Edits to a minibinder against the exodeoxyribonuclease 7 small subunit

The target is the exodeoxyribonuclease 7 small subunit from Eubacteriales.

Target sequence: MDKKEETKSVEEAFADLDEILEKLESQEISLEEAFGAYQQGMKLLKYCNEKVDLVEKKMLQMNEDGTLREF

Starting binder sequence: PSEEEEEERIKRILEIIAEKFIERFADKLEEILDEVPEEDLSEEVEKLIAEYFKENPDLVDEEDKELAFDFIANYVVAYLKNLLEKRRQ

Backbone model:
């Protein structure tokens, strides 16, 4: 059964992402499972928001602060 | 009200992935830290990530691999450079 999500609301997509995050932070998730969560999160983000340039625009740094700039 | 939350969620997932990657490959990363010059850390870390993706080819869709690859590489290299600075203290 390969039924694509017909009408998932934006609110439901974000709730799914939050559940994924809570699971990931539990430390019981493997590296492979974390990539699965990433894949799921990216799919939801693309359906909810066509601006998927998160990393292209923000340089990742691991300073003591690790702060990214947003404008 | 959630645009910032969207970006933060994806970023947080990638941070967790990078942290788990560091844990999984801690021994290899320590070897890299000891044997590889600082200017070559990126190259060695990228090789390790690429090897991992080769062993797990269906982990992420192709269109999403570059984002994850770049994020993890930058995170891990920053982590290693931080350890090098701590060694000087």
């Amino acid at each position: 059964m390969d039924k694509k999500e017909e009408t998932k609301s934006v609110e439901e997509a974000f709730a799914d992402l939050d559940e994924i995050l809570e699971k990931l932070e539990s430390q019981e998730i493997s590296l492979e499972e974390a990539f699965g969560a990433y894949q799921q999160g990216m799919k939801l983000l693309k359906y909810c928001n066509e601006k998927v340039d998160l990393v292209e625009k923000k340089m990742l740094q691991m300073n003591e602060d690790g702060t990214l700039r947003e404008f | 009200p959630s645009e910032e939350e969207e970006e933060e969620r994806i970023k947080r997932i990638l941070e967790i992935i990078a942290e788990k990657f560091i844990e999984r490959f801690a021994d290899k990363l320590e070897e890299i830290l000891d044997e590889v010059p600082e200017e070559d850390l990126s190259e060695e870390v990228e090789k390790l990530i690429a090897e991992y993706f080769k062993e797990n080819p269906d982990l992420v869709d192709e269109e999403d691999k570059e984002l994850a690859f770049d994020f993890i590489a930058n995170y891990v290299v920053a982590y290693l450079k931080n350890l090098l600075e701590k060694r000087r203290q």

Every structure here, and every gain, loss or tie, is a computed estimate rather than a measurement.

The first variant, E6M+I17V, is predicted to improve binding. In the binder's first helix, E6 lies against target F14 and L45; methionine keeps both and adds A13, L17 and C48, plausibly a better match for this hydrophobic patch than a carboxylate. V17 holds target A34 and F35 but lets go of Y38. The two effects cannot be separated, and both edits enter the parent sequence.

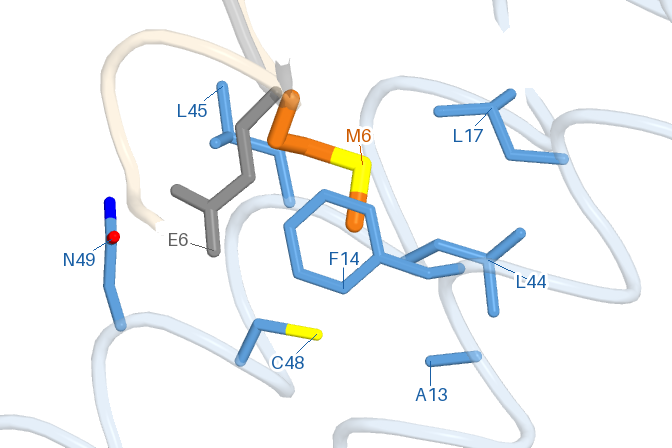
E6M near target A13, F14, L17, L45 and C48, with the old side chain gray, the new one orange and target residues blue. Each close-up shows one of several predicted models, with close polar atoms joined by dashes; the text goes by what most predictions agree on, which may be fewer bonds.

With R24V+I72Y, predicted affinity is far lower. Valine, in the first helix, still touches target L31 but gives up arginine's salt bridge to E32. In the third helix, tyrosine meets target F35 as isoleucine does, though its bulk may be hard to accommodate. The parent sequence stays.

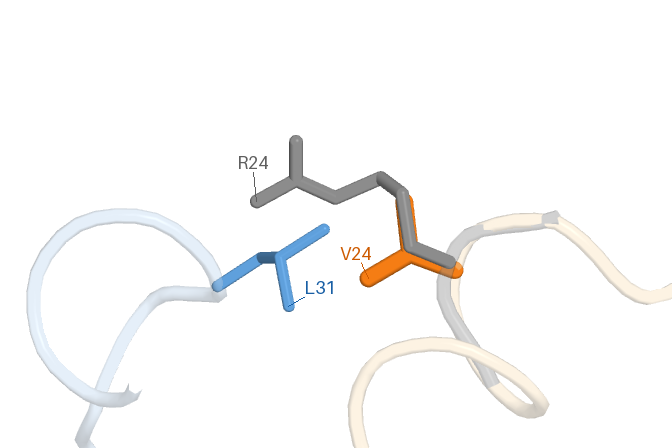
R24V beside target L31.

F53L+D61E ranks about level and is not kept. Leucine in the second helix preserves the contact with target F35, and the loop glutamate still bonds to target Q39 through its backbone, an interaction that needs no particular side chain.

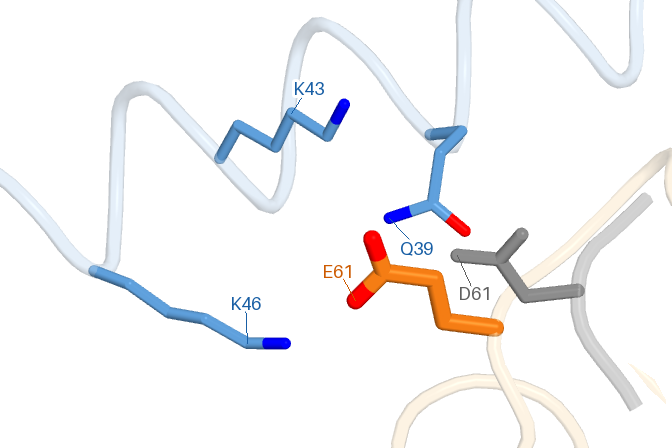
D61E with target Q39, K43 and K46.

F21K+D61N is a poorer predicted binder. Lysine still reaches target L31 from the first helix, but puts a charge against a hydrocarbon side chain. N61 retains the backbone bond to target Q39 while losing its packing there and its negative charge. Either edit could be responsible.

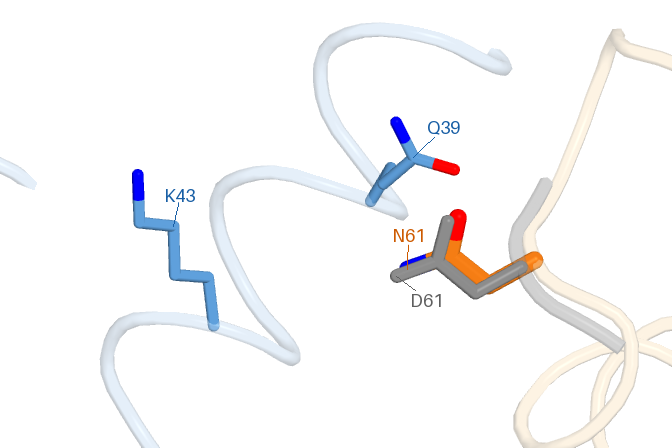
D61N near target Q39 and K43.

E5R+F21M leaves predicted affinity essentially unchanged. Arginine near the binder's N terminus rests on target F14 just as glutamate does. Methionine covers target L31, suggesting that position 21 can do without an aromatic ring.

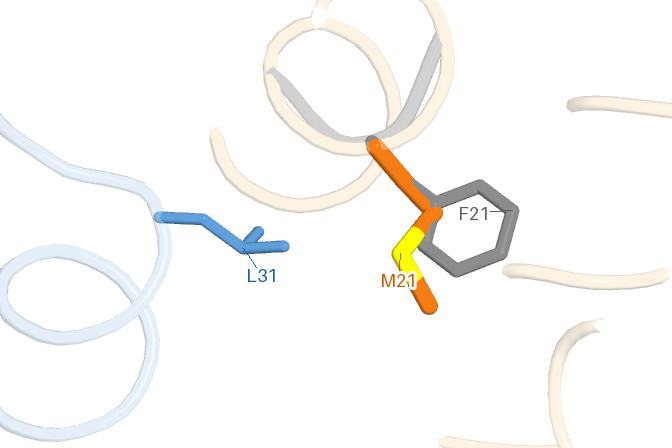
F21M against target L31.

For F21Y+L59M, the ranking again hardly moves. Tyrosine maintains the contact with target L31, while the loop methionine stays on target F35 and leaves E32. Neither edit is carried forward.

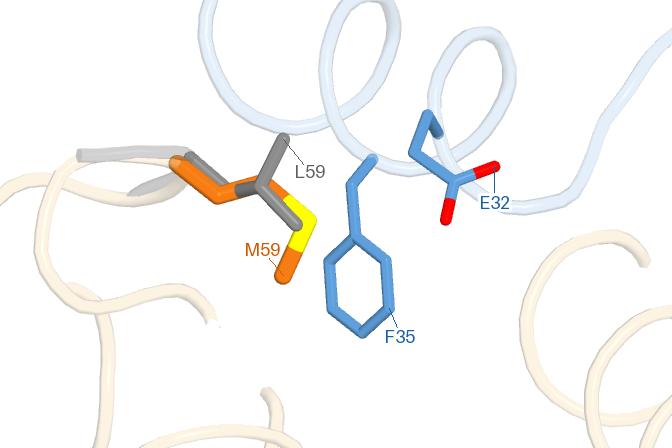
L59M beside target E32 and F35.

L14F+I16E is expected to reduce affinity. In the first helix, phenylalanine extends from target Y38 to M42 and M59, but binder I10 and I13 lose contact with target Y38 and A37, respectively. E16 gains a salt bridge to target R69, yet sits against hydrophobic L24 and close to the like charge of E25. Crowding and repulsion may outweigh the new contacts.

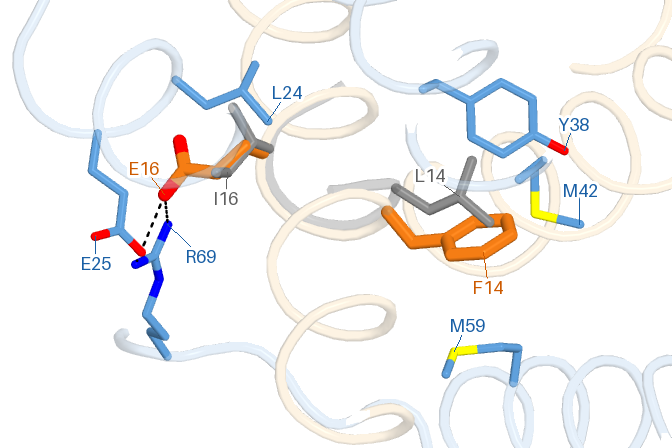
L14F and I16E among target L24, E25, Y38, M42, M59 and R69.

M6A+I13P+R24A ranks far worse. All three edits strip down the first helix: A6 only grazes target L45, P13 loses target A37, and A24 forfeits the salt bridge to target E32 and most of its hold on L31. Proline also lacks the amide hydrogen a helix needs, so distortion may add to the damage.

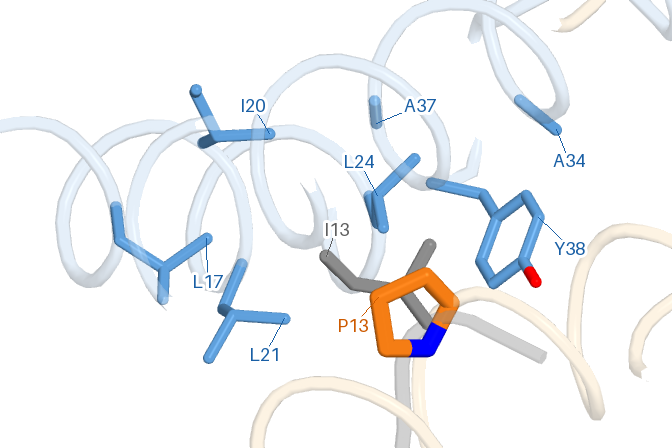
I13P among target L17, L21, L24, A37 and Y38.

Predicted affinity is lower for R9Y+A68N. Tyrosine in the first helix trades the salt bridge to target D18 for a hydrogen bond and drops F14 and L21. In the third helix, N68 gains a hydrogen bond to target Y38 and contact with F35, but placing an amide among these rings may carry a desolvation cost.

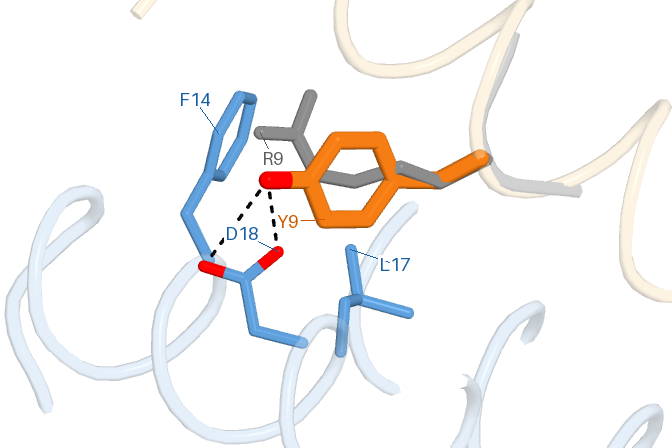
R9Y with target F14, L17 and D18.

F21Y+F53L+D64I is neutral in the prediction. Y21 and L53 remain on target L31 and F35. In the third helix, I64 gives up the salt bridge to target K46 and the hydrogen bond to Q39, but packs against Y38, Q39 and M42 and keeps its backbone bond to Y38. Nonpolar contact may make up for the polar losses.

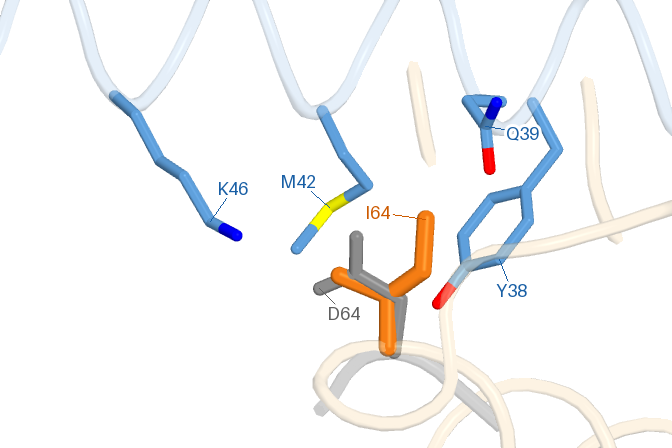
D64I with target Y38, Q39, M42 and K46.

R12I+I13F is predicted to impair binding. Isoleucine stays on target L21 but cannot replace arginine's salt bridge to E25. F13 adds target L17, I20 and G41 to its neighbours, so either the ring fits awkwardly or its extra contact fails to repay the lost charge pair.

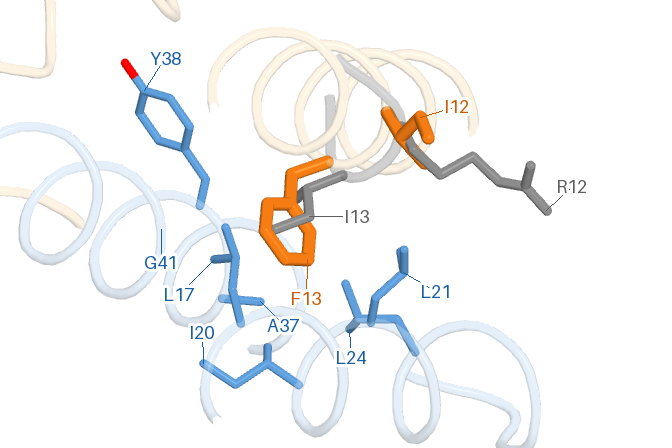
R12I and I13F near target L17, I20, L21, L24, A37, Y38 and G41.

E3T+R9W ranks alongside the parent sequence, which is retained. T3 moves from target N49 to K51 and V55. Tryptophan loses the salt bridge to target D18, but bonds to the backbone of L17 and spreads over I20, L21, G41 and L45, perhaps an even exchange.

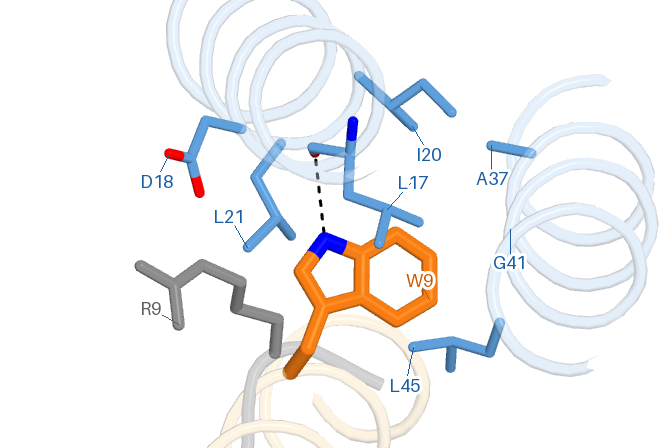
R9W among target L17, D18, I20, L21, G41 and L45.

R9I+I13T+D64L ranks worse. I9 only brushes the target and has no salt bridge to D18, while the smaller, polar T13 loses target L21 and A37. L64 makes the same contacts as the isoleucine tolerated earlier, which points toward the first-helix edits as the likelier cause.

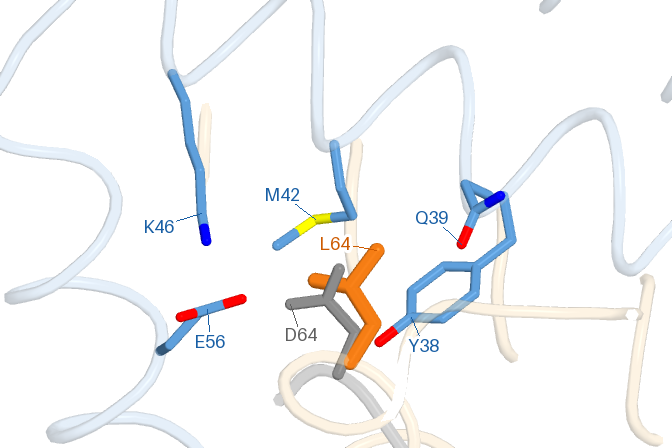
D64L near target Y38, Q39, M42 and K46.

With E7N+I10M+R24H, no real shift in affinity is expected. Along the first helix, N7 leaves target L45, and M10 adds target L17 to Y38, G41 and M42. H24 stays on target L31 without a salt bridge to E32, so that bridge appears dispensable, at least in this combination.

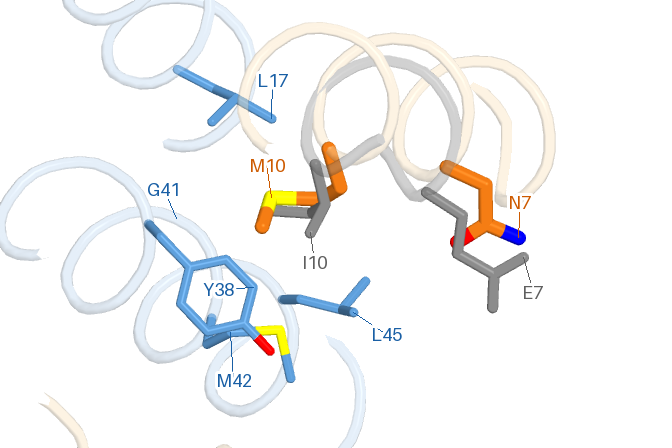
E7N and I10M near target L17, Y38, G41, M42 and L45.

S2N+E3S+E5S is a better predicted binder and becomes the parent sequence. The contacts do not explain why: in this N-terminal loop, N2 and S3 make no lasting contact, the hydrogen bond to target N49 disappears, and S5 scarcely reaches target F14. Removing two glutamates may ease repulsion from an acidic target, although earlier variants replacing just one showed no gain.

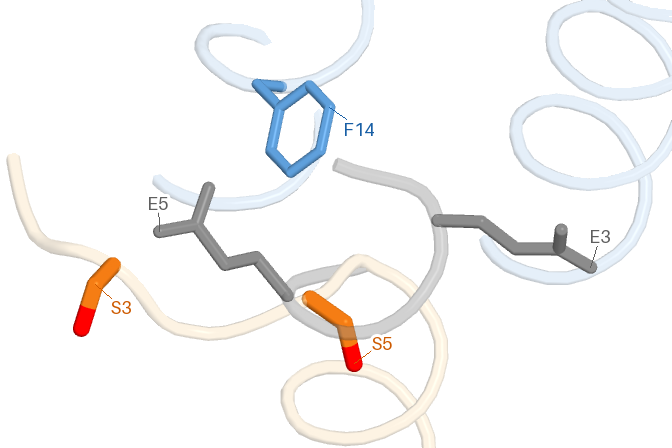
E3S and E5S near target F14.

P1R+R24M+A68V lowers predicted affinity. Residue 1 stays clear of the target, and V68 touches target Y38 as alanine does. M24 keeps target L31 but loses the salt bridge to E32. The bridge from binder R12 to target E25 and the contact from binder V60 to target Y38 also vanish, so the cost may be spread across the interface.

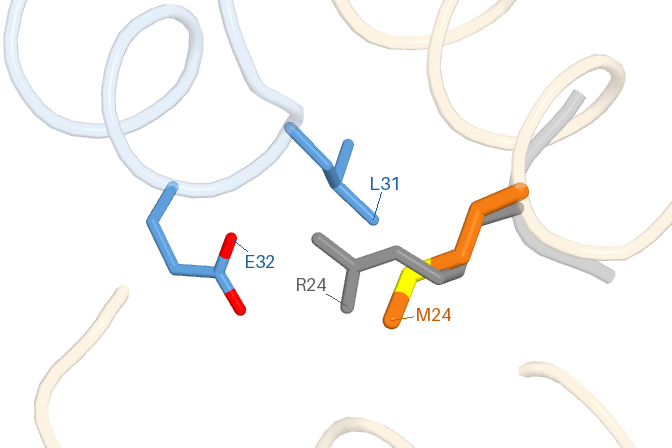
R24M with target L31 and E32.

E7I+V17I is predicted to weaken binding. I7 shifts from target L45 to V55, and restoring I17 recovers the contact with target Y38. Valine at 17 thus belongs to the better sequence in both comparisons, though it is never tested alone.

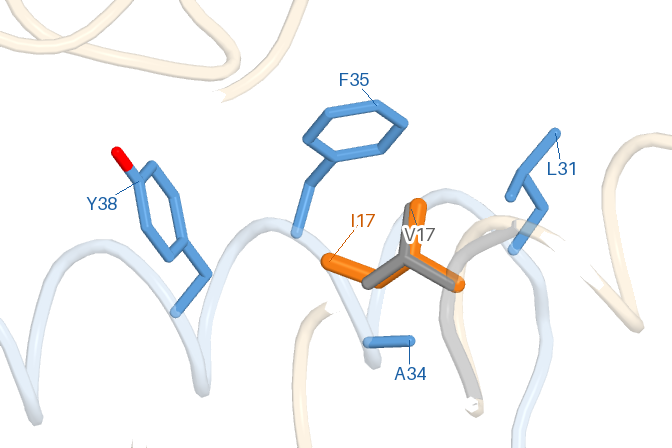
V17I near target L31, A34, F35 and Y38.

R12V+L14A ranks worse as well. Valine keeps target L21 but loses the salt bridge to E25. Alanine still touches target Y38, yet binder D64 and L67 lose contacts with target Y38 and M42, respectively, suggesting that L14 helps support the third helix.

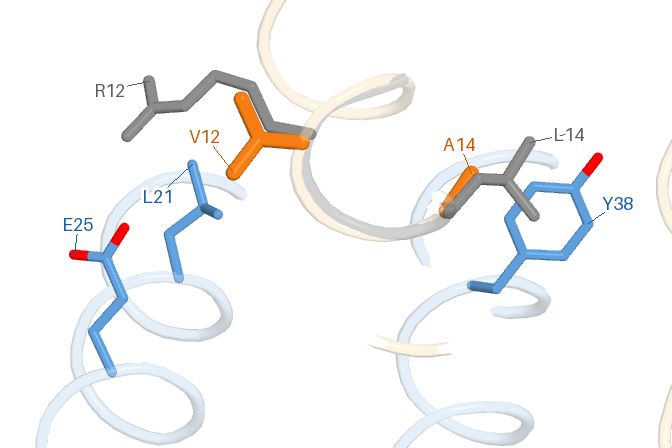
R12V and L14A with target L21, E25 and Y38.

The best design carries S2N+E3S+E5S+E6M+I17V. It ranks far better than the starting binder, with a confidently predicted interface.

Final sequence: PNSESMEERIKRILEIVAEKFIERFADKLEEILDEVPEEDLSEEVEKLIAEYFKENPDLVDEEDKELAFDFIANYVVAYLKNLLEKRRQ

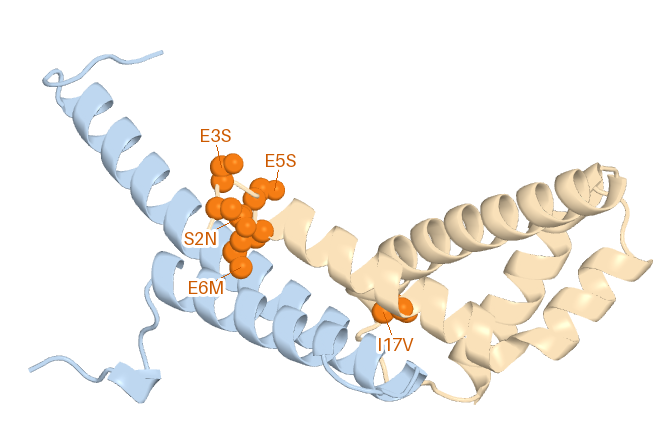
The final complex, with the target pale blue, the binder pale orange and side chains that differ from the start as orange spheres.

The predictions favor a binder whose first helix lays mid-sized hydrophobic side chains along the target: M6 against F14, L17 and L45, I10 against Y38 and M42, I13 against L21, L24 and A37, and V17 against A34 and F35. Binder L14 and I16 flank this stripe, and position 21 accepts phenylalanine, tyrosine or methionine over target L31. Binder Y52, F53, L59, V60, L67, A68 and I72 complete the cover of target F35, Y38 and M42, while D61 and D64 bond through their backbones to target Q39 and Y38.

At the edges, the predictions favor binder arginines at 9, 12 and 24, facing target D18, E25 and E32, although tryptophan at 9 and histidine at 24 are tolerated in combination. Small neutral residues seem to suit the N-terminal loop. The changes to avoid, all inferred from combined edits, are proline, threonine or phenylalanine at 13, an acid at 16, lysine at 21, aliphatic replacements for the three arginines, and larger residues at 68 or 72. Extra contacts alone do not reliably raise predicted affinity.